The binder covers a patch of a TusA family sulfurtransferase from a Thorarchaeota archaeon, where the N-terminal stretch and first strand run beside a helix. Acidic side chains lie among nonpolar ones on this surface.

Target sequence: MTEEQPVESLDCVGLYCPQPLFQTKQAIESIGPGEILEVLADDPAAEEDIKRFVRRVGHTFISATRLSDGTMRILIKRKEN

Starting antibody Fv: VH: EVQLQQSGPELVKPGASVKMSCKASGYNFAIFNLHWVKQKPGQGLEWIGYIQLFIDKEKYNEKFKGKATLTSDKSSSTAYMELSSLTSEDSAVYYCARSIILKYWGQGTLVTVSA VL: DIVMTQSPATLSVTPGDRVSLSCRASQSVDNNLHWYRQKSHESPRLLIKYASTLESGIPSRFSGSGSGSDFTLSINSVEPEDVGVYYCQNTESLPLTFGSGTKLEIK

Binder residues are marked HC for the heavy chain or LC for the light chain, and unmarked residues belong to the target. Numbering is sequential along each chain. All structures and outcomes here are computed, so experiments could tell a different story. The starting design is the current lead until a mutant beats it.

Q: True or false: HC R98A + LC Y50R + LC T53S would boost affinity for the target.

A: False; predicted affinity goes down. In the current lead, HC Arg98 forms a salt bridge with Glu8, LC Tyr50 rests against Gln5 and Pro6, and LC Thr53 has no lasting contact. The mutant cannot be placed reliably, and no single mutation can be blamed.

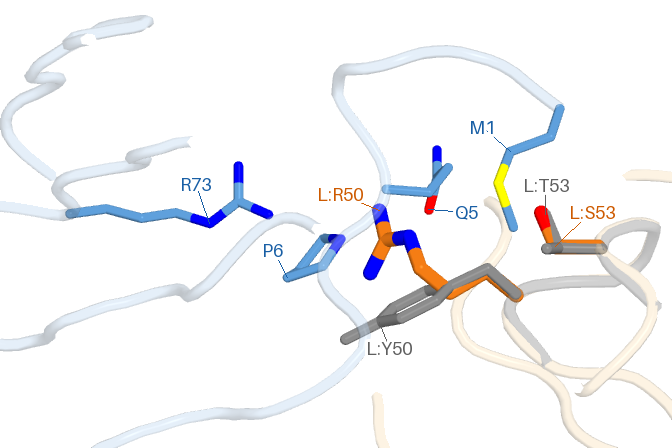
LC Y50R + LC T53S overlaid on the earlier pose near Gln5 and Pro6, with old side chains gray, new ones orange and target residues blue. The close-ups each come from a single predicted structure, whose polar contacts are dashed; the description keeps to bonds found in a majority of the models.

Q: Does HC Q52W do anything to binding at all?

A: Yes, it is predicted to weaken it. HC Gln52, in CDR-H2, lies against Asp11 and hydrogen-bonds to its backbone. Tryptophan may be too bulky for this polar spot, though the mutant's binding geometry is uncertain.

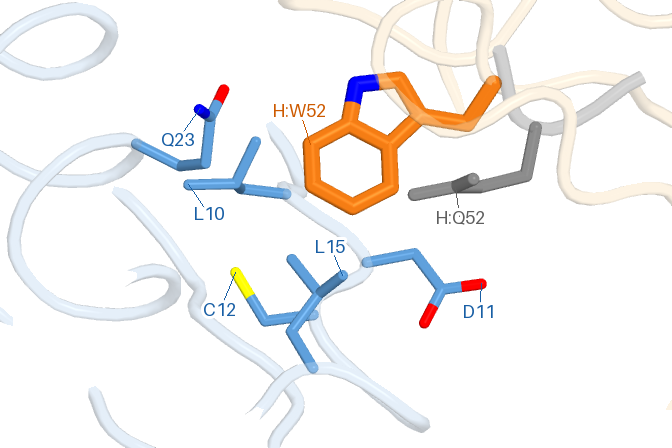
HC Q52W beside Leu10, Asp11 and Cys12.

Q: Should HC I55K be considered a gain-of-binding mutant?

A: Yes, the computed gain is large, and it becomes the current lead. HC Ile55 in CDR-H2 leans on Leu15, whereas lysine forms a salt bridge with Asp11 and hydrogen-bonds to the backbones of Asp11 and Val13. Its charged tip seems well suited to this cluster of oxygens. HC Gln52 and HC Lys57 let go of Asp11, while CDR-H3 adds contacts with Pro6 and Val7.

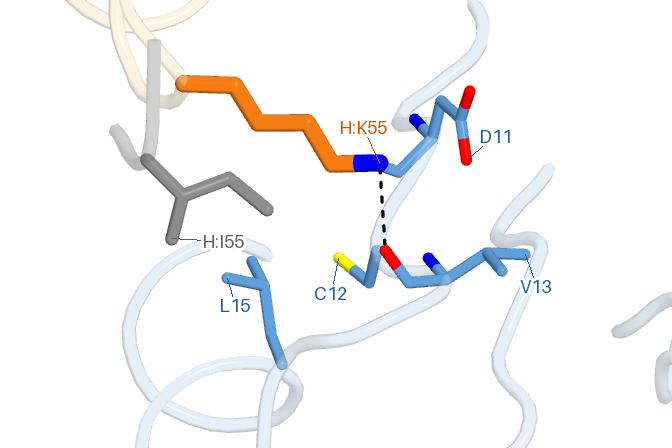
HC I55K with Asp11, Val13 and Leu15.

Q: Does HC K103E improve binding, or is it a liability?

A: It's a serious liability in the model. HC Lys103 in CDR-H3 pairs with Glu35, while glutamate finds no stable partner and probably repels that acid. The hydrogen bond from HC Ser99 to the Val7 backbone also disappears.

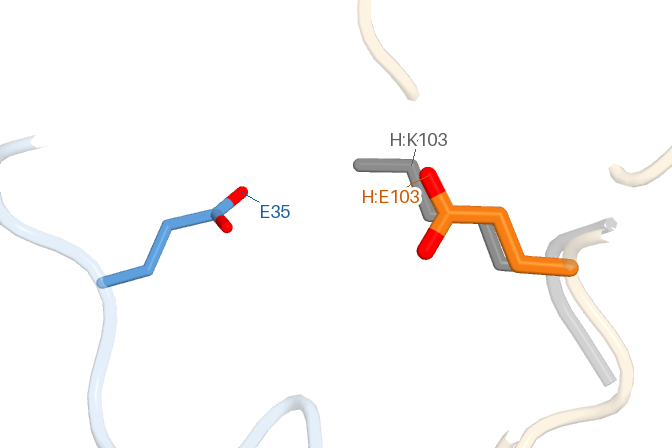
HC K103E near Glu35.

Q: True or false: HC F32N would raise affinity.

A: False; predicted affinity falls steeply. HC Phe32 in CDR-H1 spans strand and helix, touching Glu8, Leu10, Ala27 and Ser30. Small, polar asparagine probably cannot fill that space, and no dependable pose emerges.

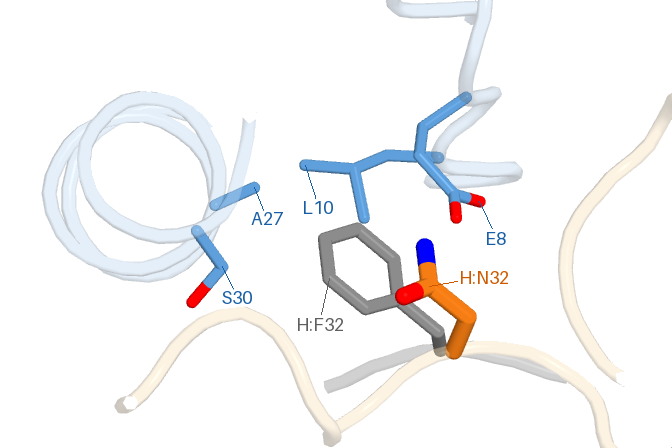
HC F32N overlaid on the earlier pose among Glu8, Leu10, Ala27 and Ser30.

Q: Does HC I31T + HC I100V change binding at all?

A: Yes, it is expected to weaken it greatly. HC Ile31 sits against Leu10, Gln23, Gln26 and Ala27, and HC Ile100 lies along Pro6 through Ser9. Both mutations trim nonpolar surface, a plausible cost, but the pose is unresolved and their effects cannot be separated.

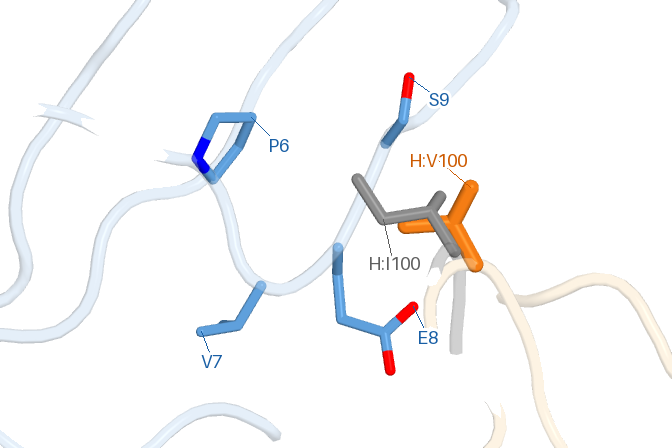
HC I100V along Pro6, Val7, Glu8 and Ser9.

Q: Does HC F54L count as a gain-of-binding mutant?

A: Yes, it gains predicted binding and is carried forward. HC Phe54 in CDR-H2 touches only Leu15, while leucine also reaches Leu10 and Gln23. A branched side chain may fit between them better than a flat ring. HC Ser99 adds a backbone hydrogen bond to Glu8.

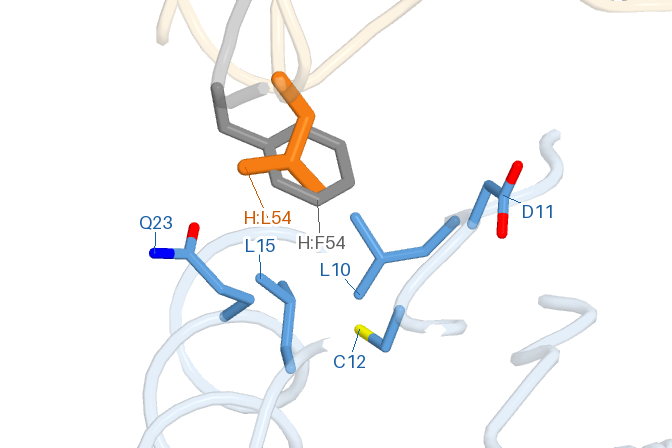
HC F54L among Leu10, Leu15 and Gln23.

Q: Does HC I100V + HC I101L + LC Y50E improve binding, or is it a liability?

A: It's a major predicted liability, with no trustworthy pose. All three original residues hold the stretch from Gln5 to Ser9, with HC Ile101 on Val7 and LC Tyr50 hydrogen-bonded to the Pro6 backbone. Changing them together may loosen that hold, but the share of each is unknown.

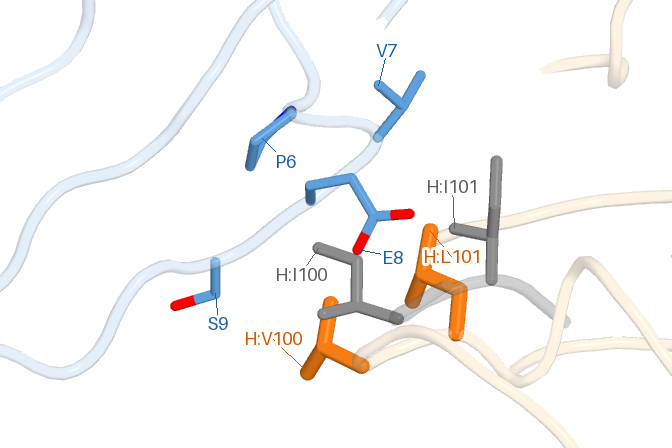
HC I100V + HC I101L beside Pro6, Val7, Glu8 and Ser9.

Q: True or false: HC I31V would boost affinity.

A: False; computed affinity stays about level, and the current lead stands. Valine keeps this CDR-H1 position's contact with Ala27 and drops the one with Gln26, suggesting that isoleucine's extra carbon adds little.

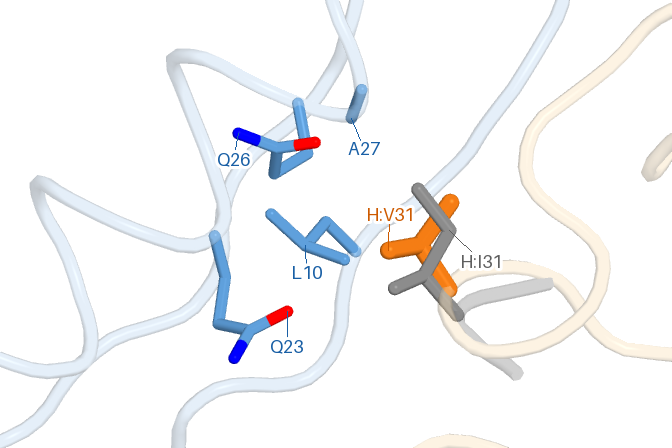
HC I31V facing Gln26 and Ala27.

Q: Does HC K55L + LC T91N do anything to binding?

A: Yes, it weakens it in the model. Leucine settles against Cys12 and Leu15 but gives up lysine's bonds to Asp11 and Val13, and HC Gln52 loses a hydrogen bond it has by now formed with Asp11. LC position 91 has no steady contact in either form, so losing the lysine is the likelier cause.

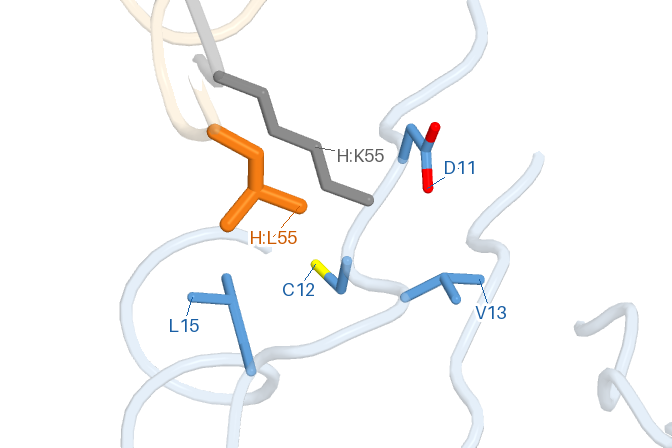
HC K55L with Asp11, Cys12, Val13 and Leu15.

Q: Should HC K55I + HC K103Y + LC N31S be considered a gain-of-binding mutant?

A: No, predicted binding drops sharply, and the pose is uncertain. The lysines that pair with Asp11 and Glu35 both go, whereas LC Asn31 only grazes Gln5. The lost charges are a reasonable explanation, though this mutant does not isolate them.

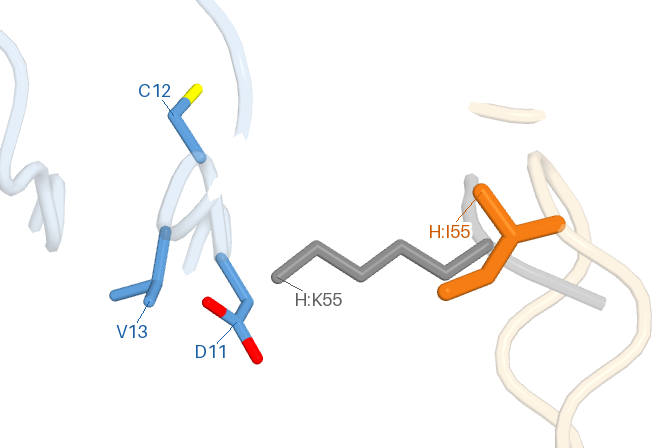
HC K55I overlaid on the earlier pose near Asp11, Cys12 and Val13.

Q: Does HC I31V + HC S99G improve binding, or is it a liability?

A: It improves modelled binding, and both mutations join the current lead. HC Val31 touches Ala27. In CDR-H3, HC Gly99 loses serine's hydrogen bond to Val7 but keeps the backbone bond to Glu8. Since HC I31V alone is neutral, glycine probably makes the difference, perhaps by giving the loop room to settle. The contacts alone do not explain the gain.

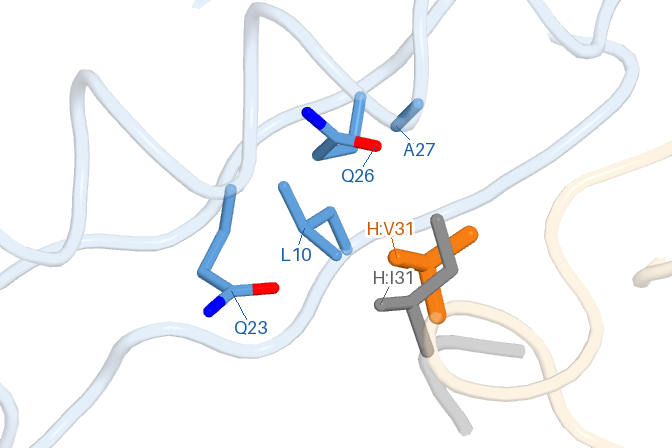
HC I31V near Leu10, Gln23, Gln26 and Ala27.

Q: True or false: HC L54Y would increase affinity.

A: False; expected affinity goes down. Tyrosine keeps Leu10 and hydrogen-bonds to the Asp11 backbone, but loses Gln23. CDR-H3 also sheds hydrogen bonds to Val7, Glu8 and Ser30. As with phenylalanine, a ring seems to fit less well than leucine.

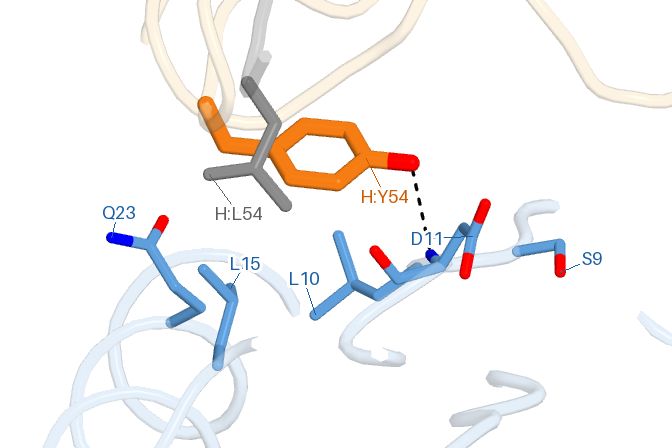
HC L54Y beside Leu10, Asp11 and Gln23.

Q: Does HC G99A affect binding at all?

A: Yes, it is predicted to weaken it severely. Alanine retains the backbone hydrogen bond to Glu8 and now presses against that residue. Crowding would fit glycine's advantage over both alanine and serine, but the contacts do not account for so large a loss.

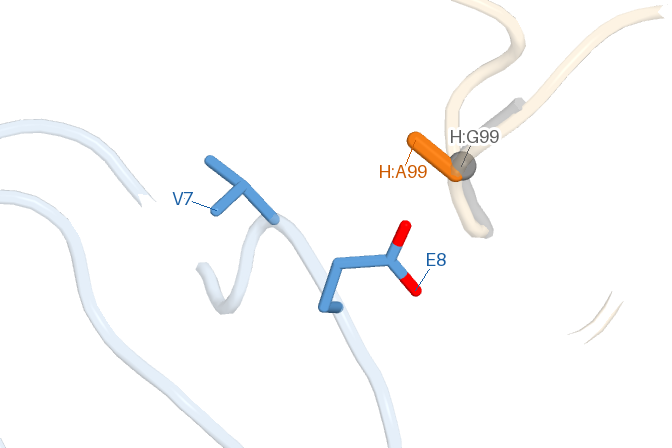
HC G99A next to Val7 and Glu8.

Q: Is LC Y50R a gain-of-binding mutant?

A: No, the computed loss is large. Arginine at this CDR-L2 position still meets Gln5, but loses tyrosine's packing and hydrogen bond with Pro6. HC Gly99 also loses its bond to Glu8. Aromatic rings often sit well against proline, and a flexible, charged chain appears to be a poor substitute.

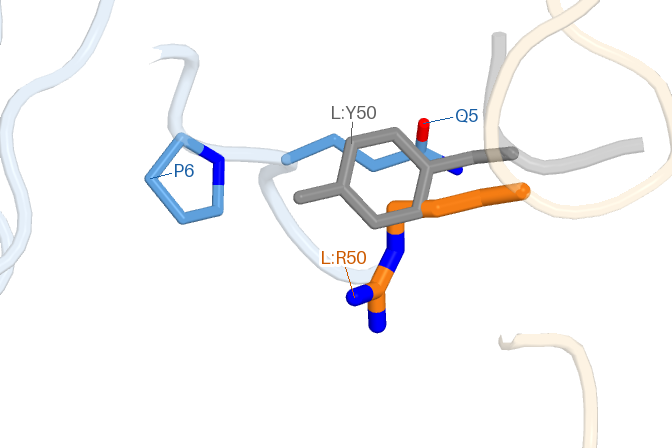
LC Y50R beside Gln5 and Pro6.

Q: Does HC N28S + HC A30V + HC I101L help binding, or is it a liability?

A: It helps predicted binding, and all three mutations are kept. HC Ser28 loses asparagine's hydrogen bond to Gln26 but retains the backbone bond to Ser30. HC Val30 brushes Gln23, where alanine has no steady contact, and HC Leu101 turns a glancing touch on Val7 into firmer packing. HC Val31 also gains Leu10 and HC Phe32 gains Leu37, though HC Leu54 leaves Leu10. The backbone bond to Glu8 passes from HC Gly99 to HC Ile100, which loses its own to Val7. Better nonpolar packing overall may explain the gain, but the credit belongs to the set.

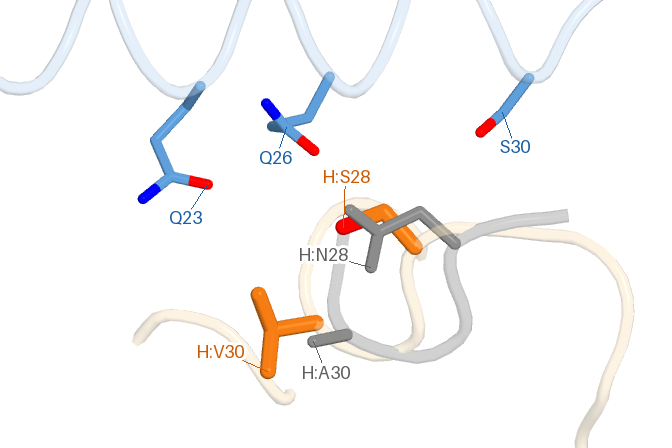
HC N28S + HC A30V near Gln23, Gln26 and Ser30.

Q: True or false: HC I100L would boost affinity.

A: False; modelled affinity is about the same, so isoleucine stays. Leucine covers the same stretch from Pro6 to Ser9 and keeps the backbone bond to Glu8, suggesting that either shape fits. HC Ser28 loses its bond to Ser30 at no evident cost.

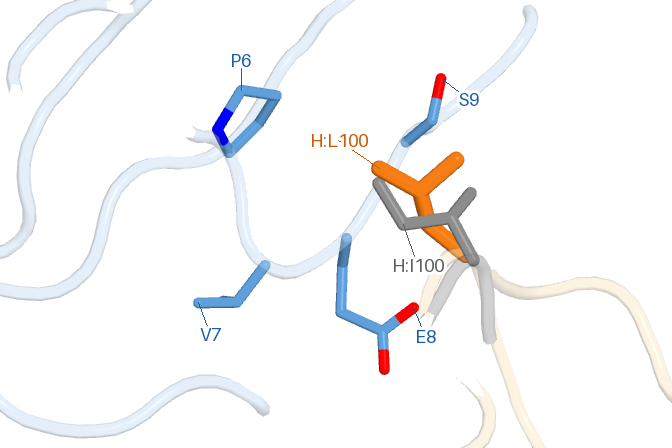
HC I100L along Pro6, Val7, Glu8 and Ser9.

The best design overall carries HC N28S + A30V + I31V + F54L + I55K + S99G + I101L, with the LC unchanged. It is predicted to bind far better than the start, and its interface is modelled with confidence.

Final sequence: VH: EVQLQQSGPELVKPGASVKMSCKASGYSFVVFNLHWVKQKPGQGLEWIGYIQLLKDKEKYNEKFKGKATLTSDKSSSTAYMELSSLTSEDSAVYYCARGILLKYWGQGTLVTVSA VL: DIVMTQSPATLSVTPGDRVSLSCRASQSVDNNLHWYRQKSHESPRLLIKYASTLESGIPSRFSGSGSGSDFTLSINSVEPEDVGVYYCQNTESLPLTFGSGTKLEIK

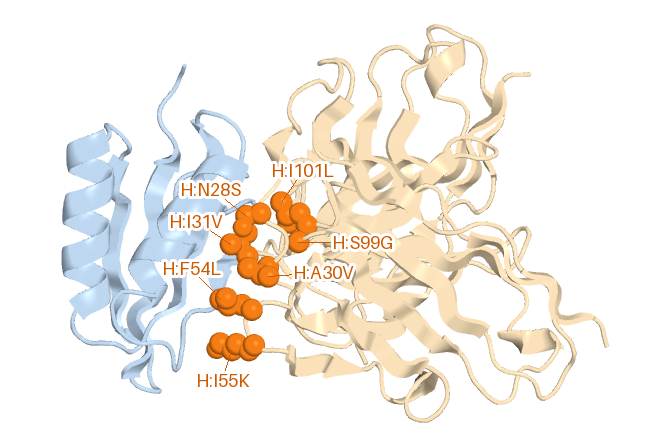
The final complex, with the target pale blue, the binder pale orange and the side chains that differ from the start as orange spheres.

Against this target, the predictions favor a positive charge opposite each of three acids: HC Lys55 at Asp11, HC Lys103 at Glu35 and, though never mutated alone, HC Arg98 at Glu8. They favor aromatic rings at HC Phe32, between strand and helix, and at LC Tyr50, against Pro6. Branched nonpolar side chains suit HC positions 31, 54, 100 and 101, and glycine suits HC position 99.

The same predictions argue against removing or reversing those positive charges, swapping the two rings for polar side chains, placing tryptophan at HC position 52 or a ring at HC position 54, and adding even a methyl group to HC Gly99.